# Designing a minibinder for sporulation initiation phosphotransferase F

Target, bacterial sporulation initiation phosphotransferase F: MRVLIVDDDEQIRALLQEVMEWAGFNVAVAENGRVAMRLQEQRPADLVITDLIMPEQEGLETITSLKRIYKDIKIIAISGGGRIGPEAYLPAALELGADRIFSKPFDVQEIVDAVKALLEMP

Starting binder, 80 residues: MREAFRRMRQMEPAEAKVAAERLIAELDRQELSEADLDEFQRQIFAFYNVRAGDPIITQTATMMMRALARGERAYRARLQ

Structure prediction before any mutation:
């Protein structure tokens, strides 16, 4: 099972990569939605974890593009930025097809559990 | 290792990072059991979650996850 992590924060990308690799997933990382879409085209992930607030291409746009192209893809949306906080973006992410949402800061075990649940793993 | 993590929770982030580096060096010299590795993983997650959002804490947790991965590889190599 393959996981793509999309976040412009290098520290968060590195942590999530190590955690998901520890959990047994193959991991790719992207700093923005454009890189994410390119990586997805080259080698499709089964699940994408994407930050909603990123330069270049917003996370909501990435969710829309992924769901349009990849029918079975699972999406976890994360938000912890912006002047109004995650309350403005997380409901929109659900409407656009995100399967789970989390705010930053997040609990690492909850993310791992959500990935396993969405990919139907023990 | 529980005592080391208990102390790190009380430290400033920069101090906790230094303590984590020392702990990692010690653990890298040991033949860790499966139970030790499971406990290490649990302690890393707890360490991060208590102060999630701090960049130094995030960096430190990443460093410890890498040490966990090394320990797991060494453990499996001993099993052959």

The site has two parts. One target helix presents Gln11, Ile12, Ala14, Leu15, Glu18, Val19, Glu21 and Trp22. Beside it, a target loop carrying Pro105, Phe106 and Asp107 leads into helical Val108 and Gln109. The binder faces this surface with helices 3 and 4.

All structures here are computed, so every effect on binding is a prediction rather than a measurement. Each candidate makes one swap in the parent, the best binder so far.

## The target helix and its Trp22 edge

For threonine 58 to tryptophan, predicted affinity is sharply down. In the parent, Thr58 on helix 4 nestles against the target's Gln11, Ile12 and Leu15. The candidate has no reliable bound pose, probably because the indole is too large for that space. Threonine stays.

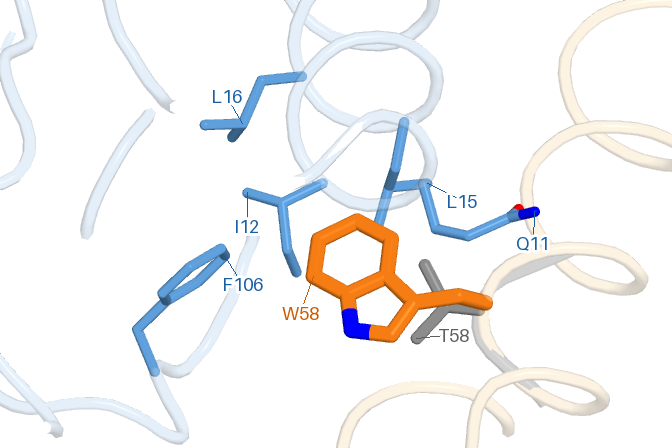
Threonine 58 (gray) to tryptophan (orange), with the candidate laid onto the parent's pose and target Gln11, Ile12, Leu15, Leu16 and Phe106 in blue. Here and below, any dashes link polar atoms that lie close in one sampled model; the text goes by what most predictions agree on, which may be fewer bonds.

With glutamine 41 to arginine in place, the binder is predicted to outbind the parent. This helix 3 position still rests on target Trp22 and now also hydrogen bonds to target Gln109, plausibly thanks to arginine's longer reach. Binder Thr62 loses its packing against target Leu15, but the candidate becomes the parent.

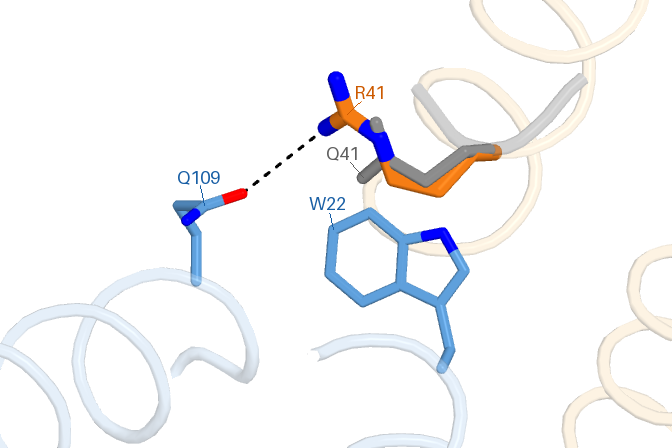
Glutamine 41 to arginine, with target Trp22 and Gln109.

Modelling arginine 66 to alanine suggests much poorer binding. Arg66 on helix 4 lies against target Glu18 and forms a salt bridge with it, whereas alanine hardly reaches it. Binder Thr62 gains packing with target Leu15 and Glu18, and binder Phe45 loses target Val19. The missing charge pair is the likeliest cost, and arginine is kept.

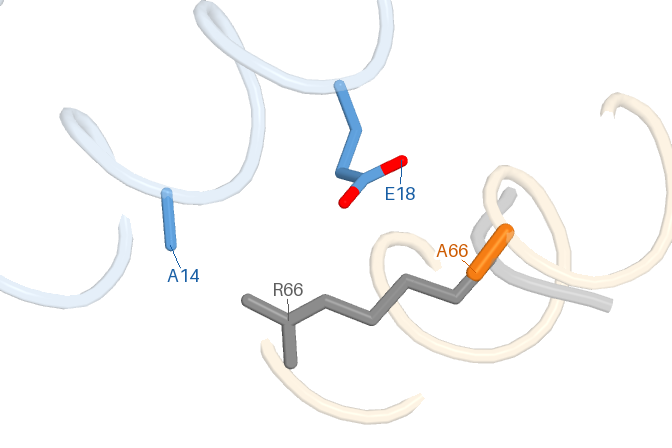
Arginine 66 to alanine, with target Ala14 and Glu18.

For leucine 68 to phenylalanine, predicted affinity is down. Either side chain meets target Trp22 from helix 4, but two hydrogen bonds disappear: binder Arg41 to target Gln109, and binder Glu72 to Trp22. The larger ring may disturb this edge, and new packing of binder Gln59 and Thr62 against target Gln11 and Leu15, respectively, does not compensate.

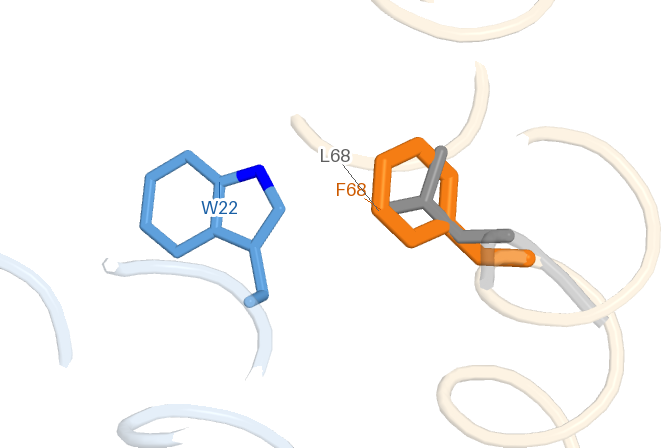
Leucine 68 to phenylalanine, with target Trp22.

## The acidic residues Asp107 and Glu18

With asparagine 49 to tyrosine in place, the binder is predicted to fall far short of the parent. Asn49 on helix 3 hydrogen bonds to target Asp107 and to the backbone of target Val108. Tyrosine lies across the target's Pro105, Phe106 and Asp107 but makes neither bond. Broader contact seems a poor substitute for a well-placed amide.

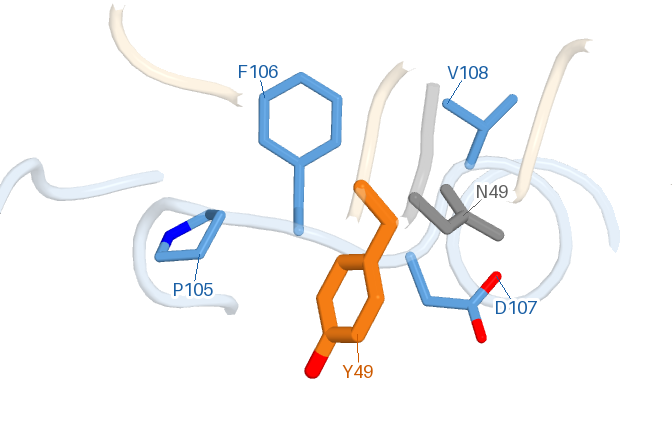
Asparagine 49 to tyrosine, with target Pro105, Phe106, Asp107 and Val108.

Modelling arginine 66 to glutamate suggests much weaker binding. The side chain still touches target Glu18, but the salt bridge gives way to two neighbouring negative charges, which presumably repel. The parent is unchanged.

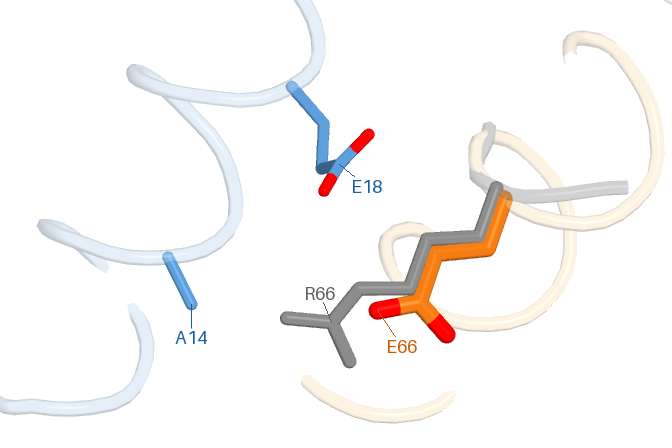
Arginine 66 to glutamate, with target Ala14 and Glu18.

## The hydrophobic centre and its border

For phenylalanine 45 to serine, predicted affinity drops steeply. From helix 3, Phe45 spans both parts of the site, touching target Val19, Trp22, Val108 and Gln109. Small, polar serine probably leaves that space unfilled, and no convincing complex emerges.

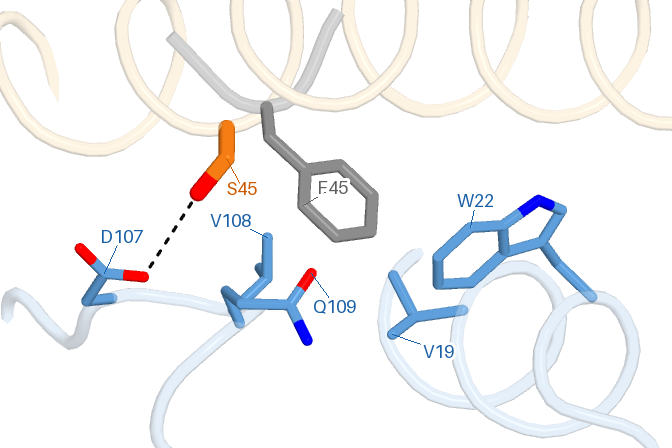
Phenylalanine 45 to serine, with target Val19, Trp22, Asp107, Val108 and Gln109.

With threonine 62 to isoleucine in place, the binder is expected to underperform the parent. Thr62 on helix 4 touches target Ala14 and hydrogen bonds to the backbone of target Leu15. Isoleucine contacts Gln11, Ala14 and Leu15 but lacks the hydroxyl for that bond, which may explain the decline. Elsewhere, the backbone of binder Pro55 gains a hydrogen bond to target Gln11, while binder Tyr48 and Thr58 lose target Phe106 and Ile12, respectively.

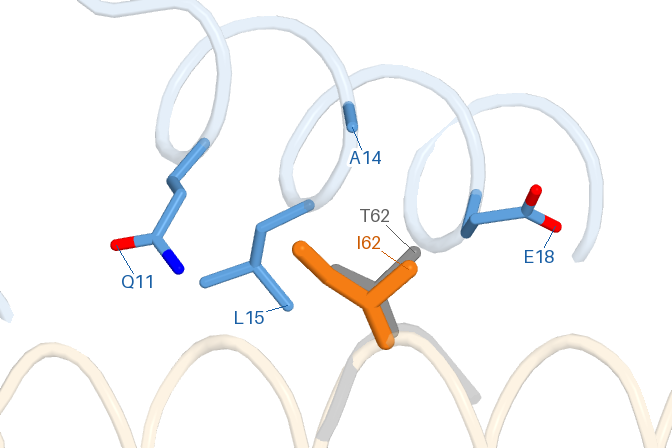
Threonine 62 to isoleucine, with target Gln11, Ala14, Leu15 and Glu18.

Modelling alanine 61 to phenylalanine points to far poorer binding. Ala61 on helix 4 only grazes target Leu15, while the ring reaches Leu15, Val19 and Val108. In exchange, binder Phe45, Tyr48 and Thr58 lose their respective contacts with target Val19, Phe106 and Ile12. The added bulk seems to push its neighbours out of place, and alanine stays.

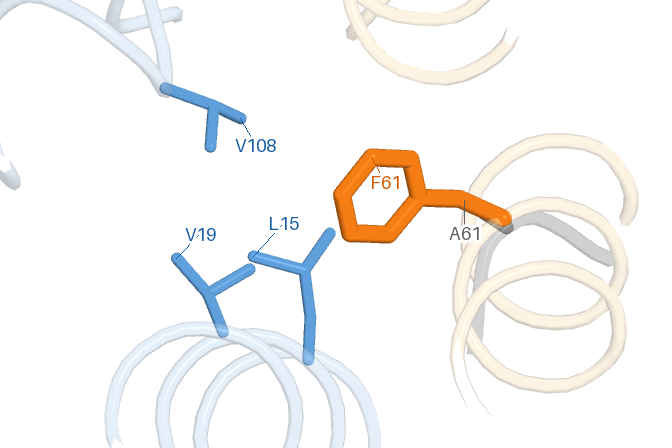
Alanine 61 to phenylalanine, with target Leu15, Val19 and Val108.

For arginine 66 to glutamine, computed affinity is down. Glutamine still lies against target Glu18, with a neutral hydrogen bond replacing the salt bridge. The loss is milder than with alanine or glutamate, suggesting that a hydrogen bond recovers part of what the positive charge provides.

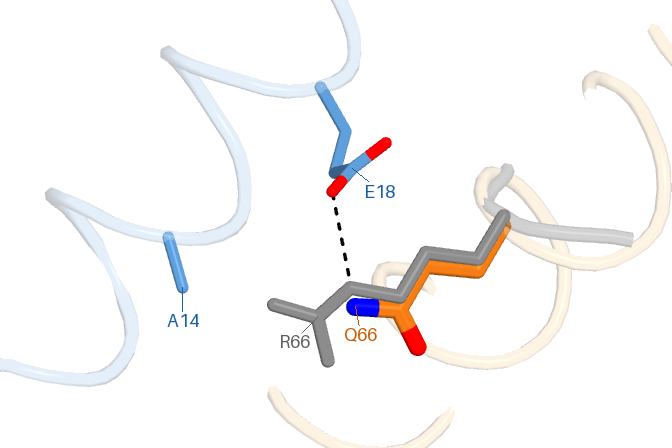
Arginine 66 to glutamine, with target Ala14 and Glu18.

With phenylalanine 45 to methionine in place, the binder is predicted to trail the parent by a wide margin. No dependable pose is found, so its contacts are unknown. Methionine is hydrophobic but flexible, and the space between target Val19, Trp22 and Val108 may need a broad, rigid ring.

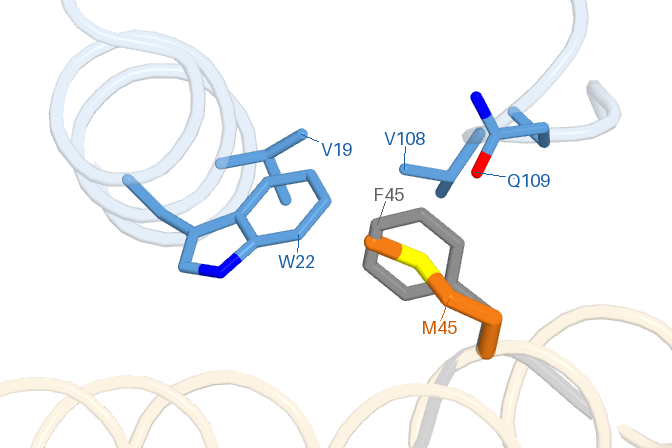
Phenylalanine 45 to methionine, with target Val19, Trp22, Val108 and Gln109.

Modelling tyrosine 48 to histidine suggests poorer binding. In the parent, Tyr48 on helix 3 sits against target Leu15, Phe106 and Val108. Histidine keeps Leu15 and Val108 but loses Phe106. Its smaller, more polar ring probably covers this nonpolar patch less well.

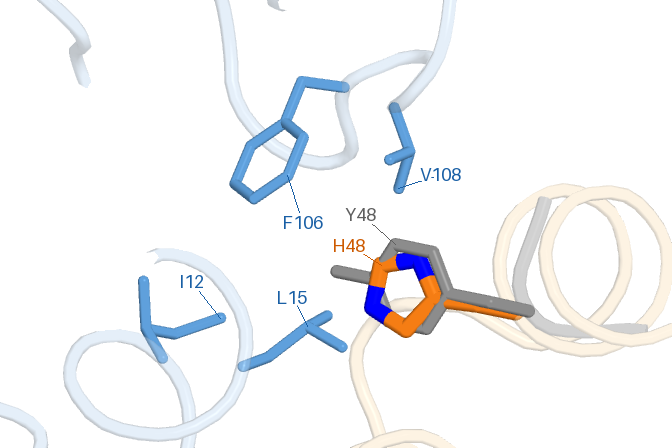
Tyrosine 48 to histidine, with target Ile12, Leu15, Phe106 and Val108.

For tyrosine 48 to methionine, predicted affinity is far lower. Without the ring that meets target Leu15, Phe106 and Val108, the binder cannot be placed with confidence. Since histidine does hold a pose, a flat aromatic shape may matter more here than hydrophobicity alone. Tyrosine stays.

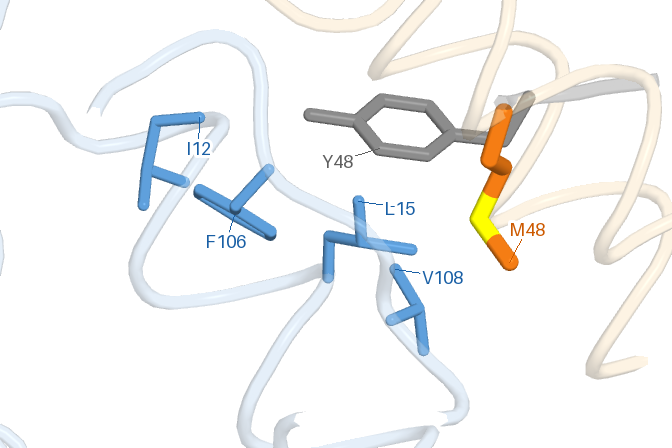
Tyrosine 48 to methionine, with target Ile12, Leu15, Phe106 and Val108.

## Around Glu21 and Trp22

With alanine 69 to arginine in place, the binder is predicted to outbind the parent. Ala69 on helix 4 has no consistent contact with the target. Arginine forms salt bridges with target Glu18 and Glu21 and lies along Glu21 and Trp22. Its length and positive charge appear well suited to this acidic rim. The candidate, carrying both Arg41 and Arg69, becomes the parent.

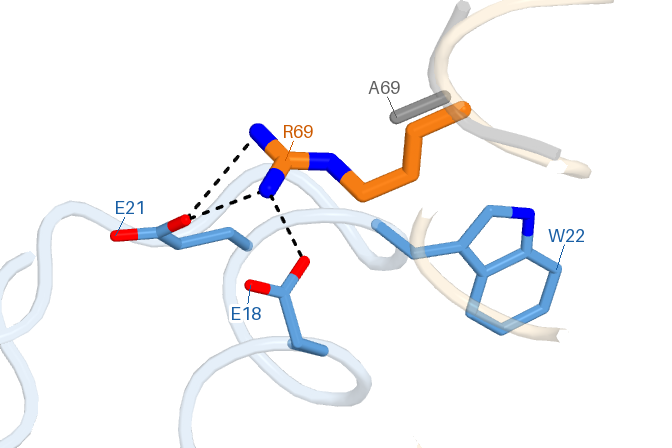
Alanine 69 to arginine, with target Glu18, Glu21 and Trp22.

Modelling arginine 69 to glycine suggests weaker binding. Both salt bridges go, along with the packing against target Glu21 and Trp22, and glycine makes no lasting contact of its own. It may also loosen the helix. Arginine is kept.

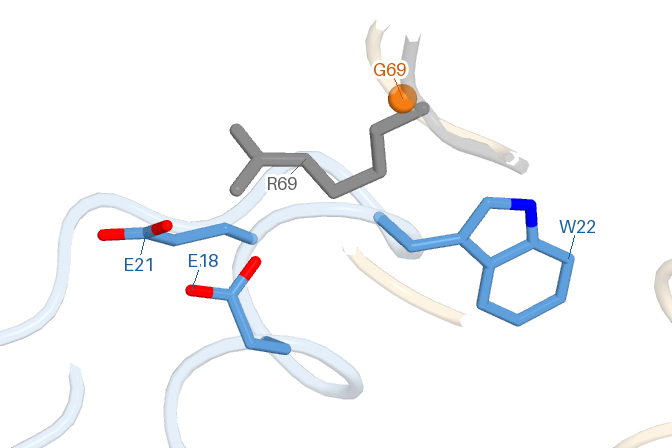
Arginine 69 to glycine, with target Glu18, Glu21 and Trp22.

For phenylalanine 45 to valine, predicted affinity is sharply down. In this parent, Phe45 touches target Trp22, Val108 and Gln109, while valine reaches only Val108. Binder Arg41 also loses its hydrogen bond to Gln109, and binder Asn49 its bond to the Val108 backbone. The ring may therefore help position the polar groups around it, and the swap is dropped.

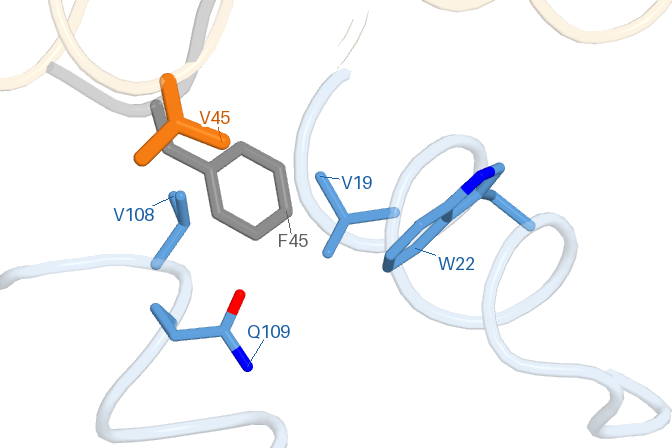
Phenylalanine 45 to valine, with target Val19, Trp22, Val108 and Gln109.

## The whole interface

The best design carries glutamine 41 to arginine and alanine 69 to arginine. It is predicted to bind far better than the starting binder, and its interface is modelled with confidence.

Final binder: MREAFRRMRQMEPAEAKVAAERLIAELDRQELSEADLDEFRRQIFAFYNVRAGDPIITQTATMMMRALRRGERAYRARLQ

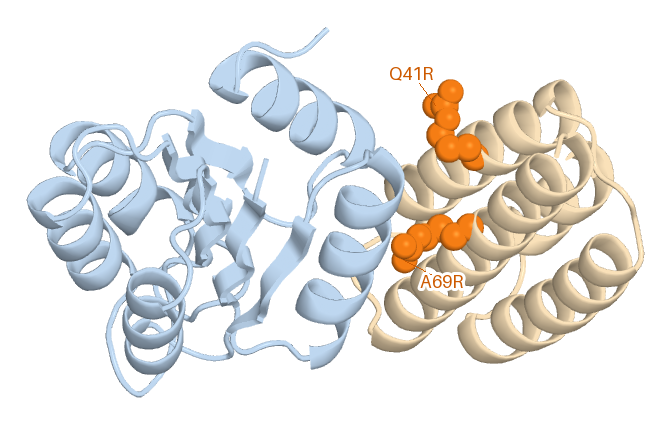
The final complex, with the target in pale blue, the binder in pale orange and the changed side chains, Arg41 and Arg69, as orange spheres.

The predictions favor an aromatic centre on the binder, with Phe45 against target Trp22 and Val108, and Tyr48 against target Leu15, Phe106 and Val108. Around it they favor compact residues: Asn49 and Thr62 for hydrogen bonds, and Thr58 and Ala61 where room seems limited. Binder Leu68 fares better than phenylalanine beside target Trp22. Binder Met65 and Glu72 also contact that residue, though no swap tests them.

At the rim, the predictions favor long, positive side chains, with binder Arg66 and Arg69 pairing with the target's Glu18 and Glu21 patch and Arg41 hydrogen bonding to target Gln109. They argue against replacing the central rings with smaller or flexible groups, putting large rings at binder positions 58 or 61, trading hydrogen bonds for extra packing, and removing or reversing the positive charge opposite target Glu18.